Nanobody design against a Bacillota restriction endonuclease domain-containing protein

The target is a restriction endonuclease domain-containing protein from Bacillota, possibly a single domain of it. The site combines a loop near the N-terminus, several strands and a largely hydrophobic helix face. The binder is a 118-residue nanobody.

Target sequence: MAEEKATVGGKYLEYKGKPLVREGDTICYGDMTDKYVLILEIMSYKEVDGVSVPDDIFIQIINPKNSGDIKNQGSKKGLYDAMGIGLVWLERALM

Starting nanobody: ELQLVESGGGLVQAGGSLTVSCAASGFTFSVFSMGWSRQAPGKERELVAYIFLGDFTGYEDTVKGRFTISRDNAKNTLYLQMNSLKPEDTAMYYCARLDQGSPDVDYWGQGTQVTVSG

In silico complex, binder last:
């Protein structure tokens, strides 16, 4: 049997073997069986040449099984920079 | 007007390499996630490579290590370098514009045919 993502009902992007899933203004990255995952919350949008793009991003590293267990959090402008910092925090949290 | 125009498809022998390109116009290319989807005869269209949230890249398992997606924002061009091609890579390859952080495609190109013989 081929190793594949048979559950395409959860359409998602993959990065370095872990899923990245967006629901509205929330983006979740990580394996739910790990101790921590990365959450990006889009807090606002801005217009760039008539296109609405995410602007203020709230970043959290949280335990998916215990929402009170927050390893790190902060804010950044833009999804690219927020994801970049979030990945560093997630890597450190999983050491 | 919004356009995605693919080029570079063709016939290649198994084990060979090919680069396909997508010229984008009519929108601010740099702020969108982009990807390549393919559709083999009798199969559903599948997203096989993508650049998201700027410069992060991801690949479907069957093409990892063989395909490389890249973009040149100054030229509004998306690329797919395909190495170690197999007959099962034979498909129509579509340039796709994605929602940011999502695999949802909001615009498709017309496609370019890649045929791998052998």

Numbering runs sequentially along each chain and follows no antibody scheme. All structures and outcomes here are computed, with a prediction rather than an assay deciding each comparison.

At the start, the binder's CDR2 supplies much of the interface. Its Tyr50 and Phe52 lie on the strands around target Leu13, while its Leu53, Asp55 and Phe56 meet the helix around target Tyr80. In CDR1, Thr28 hydrogen-bonds to target Asp49 and Phe32 touches target Val51. In CDR3, Pro103 rests on target Lys11, Tyr12 and Leu13. Each mutant is made from the best design so far, called the template.

1. Introducing G54H, Q100I and G101L into the binder increases its predicted affinity. In CDR2, His54 packs against target Tyr80, which glycine only grazed. In CDR3, Leu101 settles against target Leu20, Ile27 and Leu79, and Ile100 keeps the backbone hydrogen bond to target Arg22. Binder Asp61 also no longer sits close to the like-charged target Glu14. Filling space left by the glycines plausibly helps, though no single change can be credited. This mutant becomes the template.

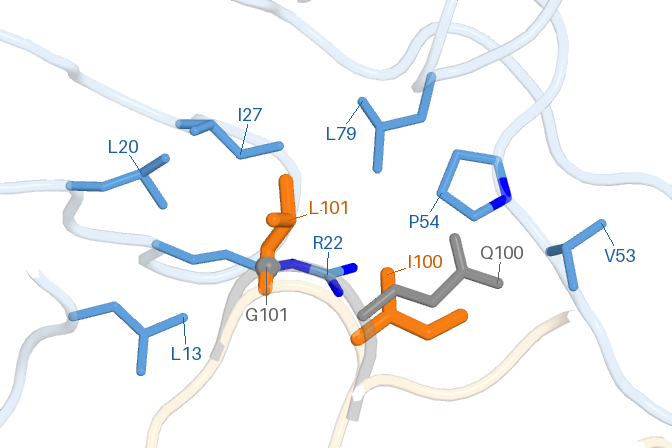
Q100I and G101L, with old side chains in gray, new ones in orange, and target residues including Leu20, Arg22, Ile27 and Leu79 in blue. These views use one predicted model apiece and draw its polar contacts as dashes; a bond that most other predictions lack is treated as absent in the text.

2. The predicted effect of F52Y, F56Y and L98F on binding, judged against the template, is a large reduction. The template's Phe52 contacts target Leu13, Tyr15 and Leu20, and its Phe56 contacts target Tyr15, Tyr80, Met83 and Leu87. Its Leu98 only brushes target Leu13. Hydroxyl groups may be costly to bury in these oily surroundings, but the mutant has no reliable pose to confirm this.

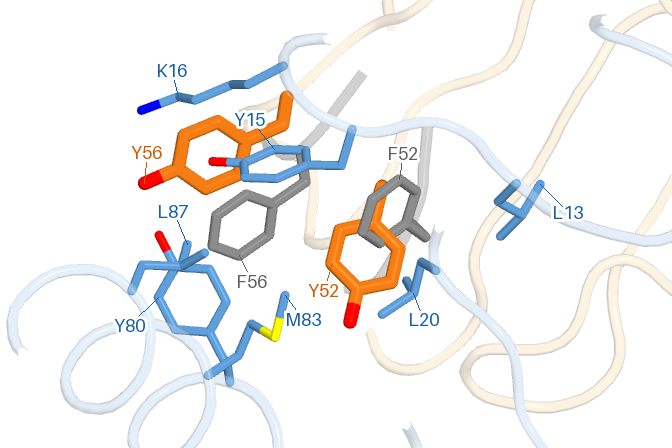
F52Y and F56Y near target Leu13, Tyr15, Leu20, Tyr80, Met83 and Leu87.

3. The V31P, G58D and L98D substitutions sharply reduce predicted affinity, and the binder can no longer be placed with confidence. In the template, Val31 of CDR1 sits against target Val48, Val51 and Val53, and proline could distort that loop. The new aspartates would put negative charge near target Glu14 (from position 58) and Leu13 (from position 98), neither a natural partner.

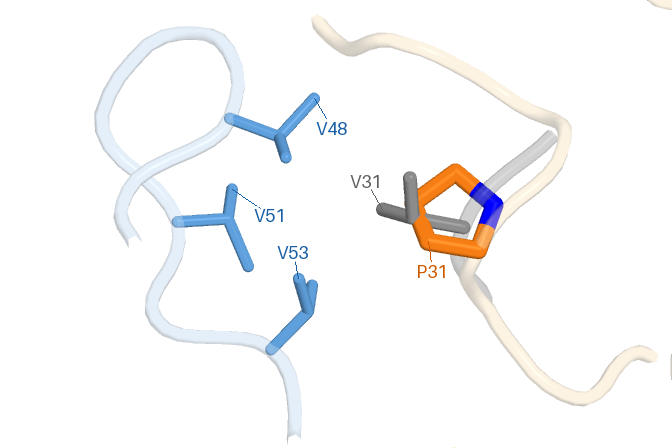
V31P laid onto the template's pose, with target Val48, Val51 and Val53.

4. Against the template, the F32W, F56D and I100Y mutant loses heavily on predicted affinity. Its pose is uncertain. Aspartate at 56 replaces a ring that spans target Tyr15 and the helix with a small charged group, a likely penalty. The bulkier Trp32, by target Val51, and Tyr100, by target Arg22, may also contribute.

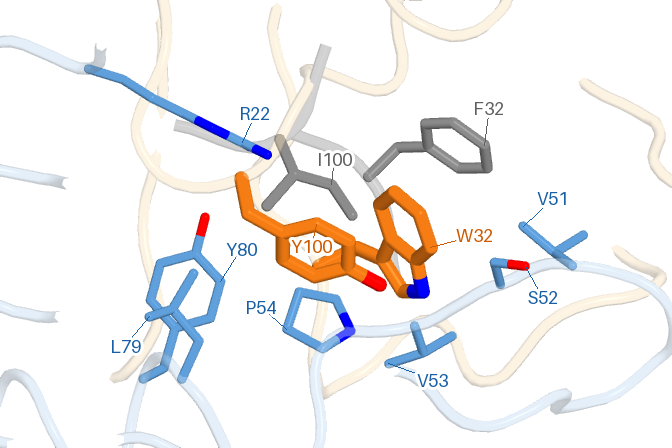
F32W and I100Y near target Arg22, Val51, Val53 and Pro54.

5. With T28A, Y50S and P103Y, the binder's predicted affinity falls steeply. Ala28 cannot keep the hydrogen bond to target Asp49. Ser50 barely reaches target Leu13, whereas tyrosine covered target Leu13 and Glu14 and bonded to the latter's backbone. Tyr103 retains target Leu13 but gives up Lys11 and Tyr12. The binder shifts, and new contacts with target Tyr80 and Met83 apparently fail to compensate.

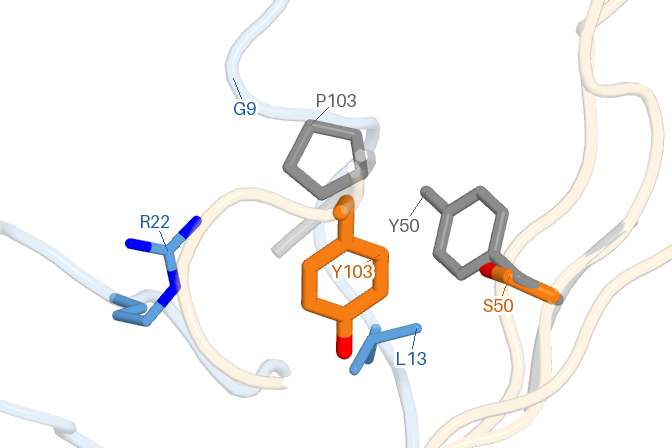
Y50S and P103Y, with the template laid onto the new pose, near target Gly9, Leu13 and Arg22.

6. Introducing D99S, I100Q and L101G greatly decreases predicted affinity and leaves no dependable pose. Two of these changes restore starting residues, removing the leucine that reaches target Leu20, Ile27 and Leu79. The other removes the salt bridge from binder Asp99 to target Lys5. CDR3 probably suffers from losing hydrophobic and electrostatic support together.

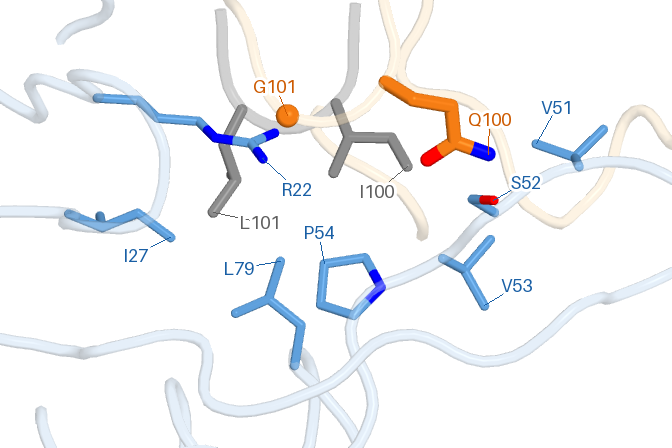
I100Q and L101G laid onto the template's pose, with target Arg22, Ile27, Pro54 and Leu79.

7. The computed effect of L53N, P103N and V105P on binding is a large reduction. The template's Leu53 lies on target Leu79, Tyr80 and Met83, and its Pro103 fits against target Lys11 through Leu13. Polar asparagine seems a poor substitute at either place. Proline at 105 also removes a backbone NH near target Ala6. Without a trustworthy pose, these explanations remain tentative.

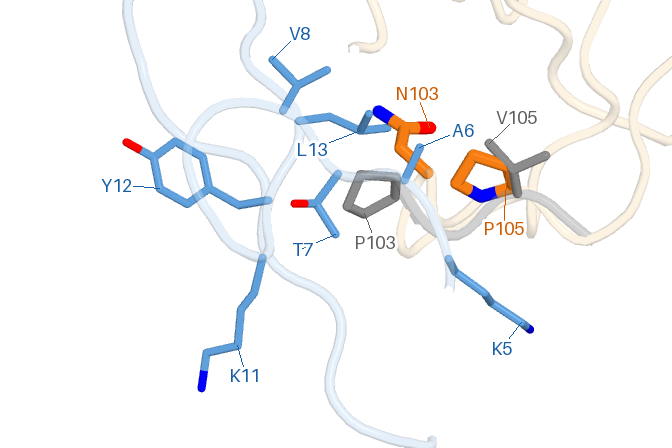
P103N and V105P laid onto the template's pose, with target Lys5, Ala6, Lys11, Tyr12 and Leu13.

8. The V31D, H54L and S102D substitutions strongly reduce modelled affinity, and no clear binding mode emerges. Asp31 would bring a charge to the target's valine cluster, where shedding water should be expensive. Leu54 replaces the ring that meets target Tyr80, and Asp102 adds charge where serine only skims target Leu13. Their separate effects are unknown.

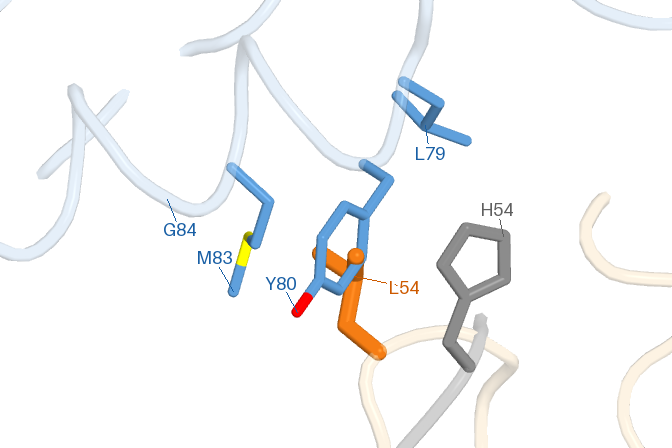
H54L laid onto the template's pose, with target Leu79, Tyr80, Met83 and Gly84.

9. Against the template, the F56L, D99G and L101T mutant loses by a wide margin on predicted affinity. Its placement is unreliable, so the old contacts are the only guide. Leu56 may cover less of the target helix than phenylalanine, Gly99 cannot pair with target Lys5, and Thr101 is probably too short and polar for the patch around target Ile27.

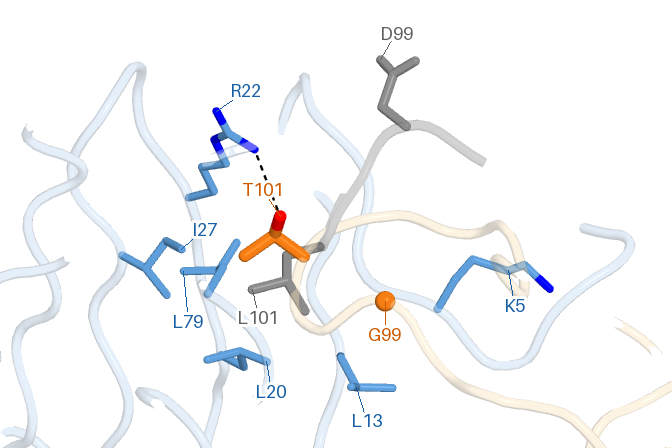
D99G and L101T near target Lys5, Leu20, Ile27 and Leu79.

10. With H54G, S102D and D104P, predicted affinity falls, though less steeply than for the previous mutant. Gly54 gives up the packing on target Tyr80. Asp102 and Pro104 make only glancing contacts, like the residues they replace, but their neighbours in CDR3 are affected. Ile100 loses its hydrogen bond to target Arg22, Leu101 trades target Leu79 for Arg22, and Pro103 leaves target Tyr12. The cost could come from either binder loop.

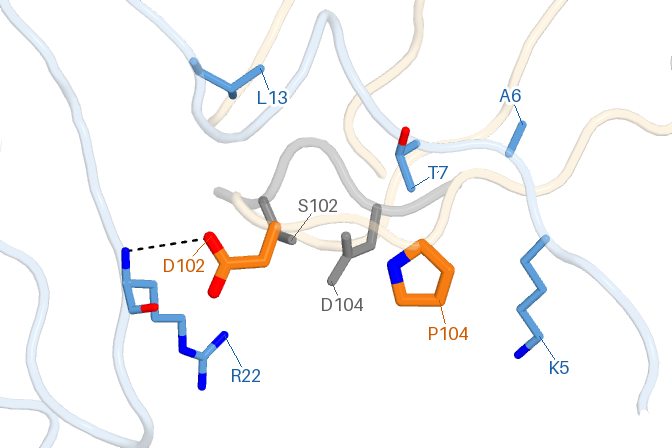
S102D and D104P near target Lys5, Ala6, Leu13 and Arg22.

11. Introducing V31I, F32N and S102T greatly decreases expected affinity, with no convincing pose. The changes at 31 and 102 each add only a methyl group, whereas Asn32 replaces the aromatic ring lying on target Val51. That makes F32N the natural suspect, although Ile31 could also crowd the target's valines.

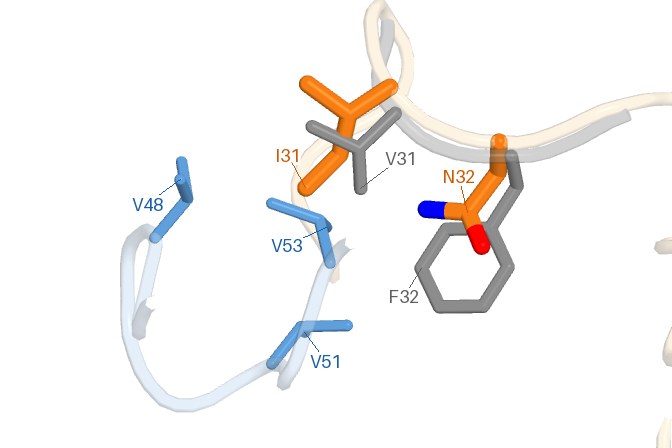
V31I and F32N laid onto the template's pose, with target Val48, Val51 and Val53.

12. The predicted effect of L53I, G58A and L101E on binding is a severe reduction. Glu101 would put a carboxylate among target Leu20, Ile27 and Leu79, a likely mismatch. Ile53 stays hydrophobic but branches closer to the backbone, which may alter its fit on the target helix. Ala58 adds little bulk near target Glu14. The modelled complex is too uncertain to show what goes on.

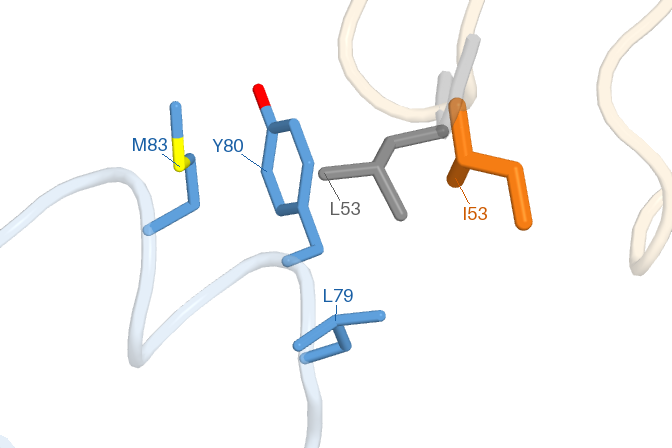
L53I laid onto the template's pose, with target Leu79, Tyr80 and Met83.

13. The F52Y, D55P and F56T substitutions sharply reduce predicted affinity and leave the pose unresolved. Pro55 replaces an aspartate that both touches and hydrogen-bonds to target Tyr80, and it may bend CDR2. Thr56 offers the helix much less surface than phenylalanine. As in mutant 2, Tyr52 comes with a change at 56, so its own effect is unclear.

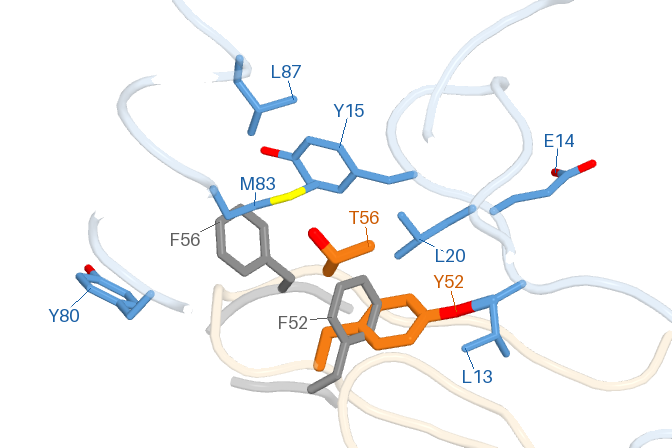
F52Y and F56T near target Leu13, Tyr15, Leu20, Tyr80, Met83 and Leu87.

14. Against the template, the Y50R, I100R and S102Y mutant loses badly on computed affinity. Arg50 removes the ring that lies over target Leu13 and Glu14, and Arg100 could be repelled by target Arg22. Tyr102 adds bulk at a position that hardly contacts the target. No confident structure is available to check these possibilities.

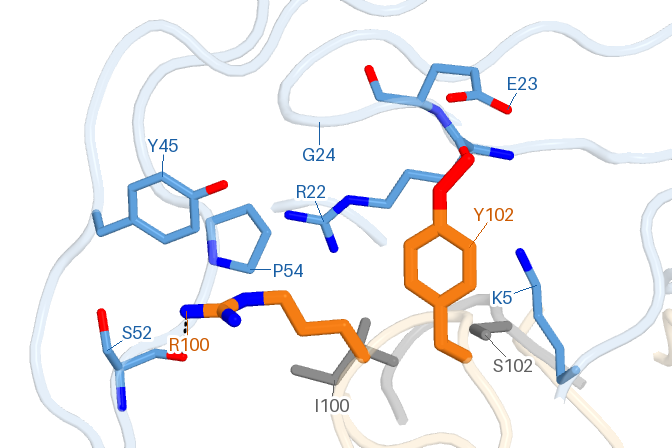
I100R and S102Y near target Lys5, Arg22, Glu23 and Pro54.

15. With V31K, F32L and Y50V, predicted affinity falls a long way, and the binder finds no well-defined position. Lys31 brings charge to the target's valine cluster, while Leu32 offers target Val51 a smaller side chain. Val50 lacks both the reach and the hydroxyl of tyrosine, so the bond to the backbone of target Glu14 is presumably lost.

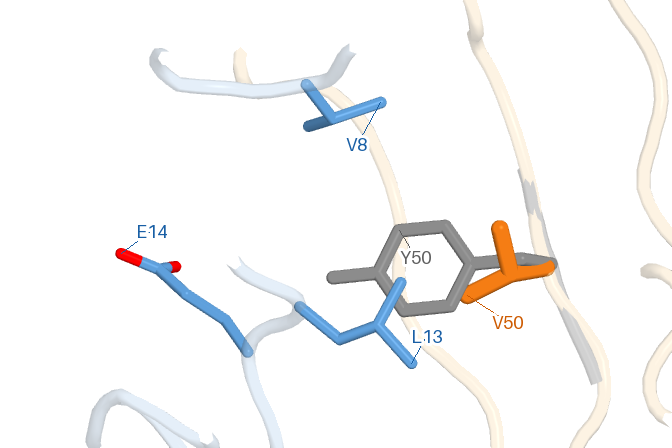
Y50V laid onto the template's pose, with target Val8, Leu13 and Glu14.

16. Introducing F52I, T57V and G58Y into the binder increases its predicted affinity. Ile52 keeps target Leu13 and Leu20 but lets go of Tyr15, and Val57 remains marginal. Tyr58 packs against target Glu14, which glycine hardly reached. Elsewhere, binder Thr28, Leu98 and Ile100 gain packing on target Val48, Val8 and Pro54, respectively, while binder Leu101 loses target Leu20. The added ring and a subtly different fit may explain the gain, but none of these CDR2 changes is isolated. This mutant becomes the template.

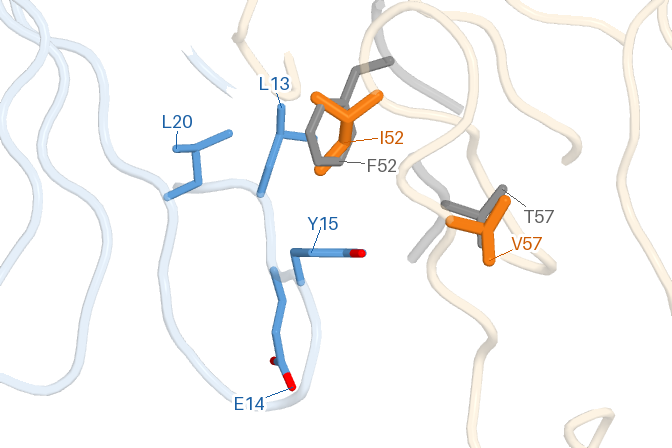
F52I and T57V near target Leu13, Glu14, Tyr15 and Leu20.

17. The predicted effect of D55G, D104P and V105Y, judged against the new template, is a large reduction in binding. The template's Val105 forms a backbone-to-backbone hydrogen bond with target Ala6 and rests on target Ala6 and Thr7. A bulky tyrosine preceded by proline could disrupt that pairing, and Gly55 removes the side chain that engages target Tyr80. The mutant's own pose is uncertain.

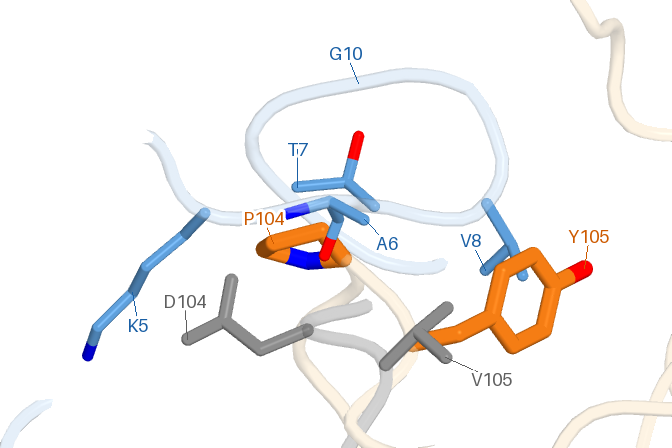
D104P and V105Y laid onto the template's pose, with target Lys5, Ala6, Thr7 and Val8.

18. The V31D, Y58G and S102D substitutions greatly reduce predicted affinity, with no reliable pose. Gly58 removes the ring on target Glu14, and Asp31 puts charge where valine meets target Val53. Gly58 and Asp102 both occur in mutant 10, which keeps a pose, so suspicion falls on Asp31, although the backgrounds differ.

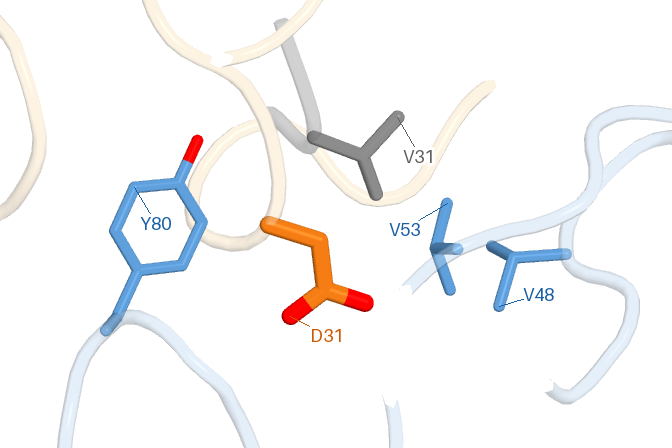
V31D near target Val48, Val53 and Tyr80.

The best design is mutant 16, which carries F52I, G54H, T57V, G58Y, Q100I and G101L. It is predicted to bind far better than the starting nanobody, and its interface is modelled with confidence.

Final nanobody: ELQLVESGGGLVQAGGSLTVSCAASGFTFSVFSMGWSRQAPGKERELVAYIILHDFVYYEDTVKGRFTISRDNAKNTLYLQMNSLKPEDTAMYYCARLDILSPDVDYWGQGTQVTVSG

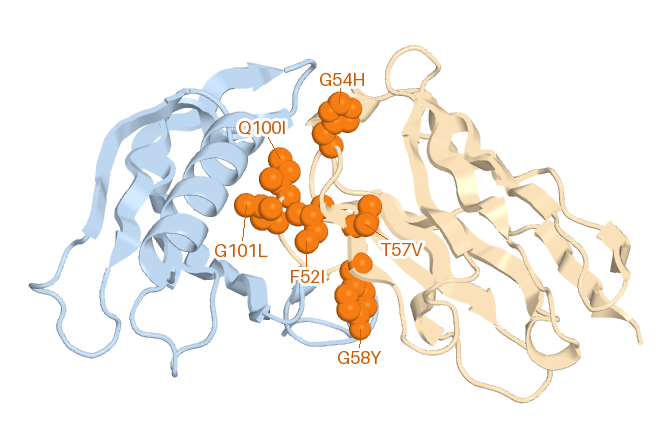
The final complex, with the target in pale blue, the binder in pale orange and side chains that differ from the start as orange spheres.

The predictions favor broad hydrophobic coverage of this target, supported by a few hydrogen bonds. Because every mutant combines changes, preferences at single positions are inferences. CDR2 carries the core. Its Leu53 and Phe56 give the target helix an aliphatic and an aromatic partner, while its His54 and Asp55 engage target Tyr80. Along target Leu13 and Glu14, the favored binder has tyrosines at 50 and 58 and a nonpolar residue at 52, which need not be aromatic.

In CDR3, the predictions favor aliphatic side chains at 100 and 101, facing target Pro54 and the Ile27 and Leu79 patch, respectively. They also favor keeping binder Pro103 and Val105, whose backbones pair with target Val8 and Ala6. Binder Leu98 and the framework's Leu47 and Trp108 add packing on that same target loop. In CDR1, nonpolar Val31 and Phe32 suit the target's valines, with Thr28 bonding to target Asp49.

The predictions argue against charge at binder positions 31, 56 and 101, against replacing the rings at 32, 50 and 56, and against new prolines in the contacting loops. Both improved mutants replace interface glycines with large side chains that reach the target, while leaving those rings in place.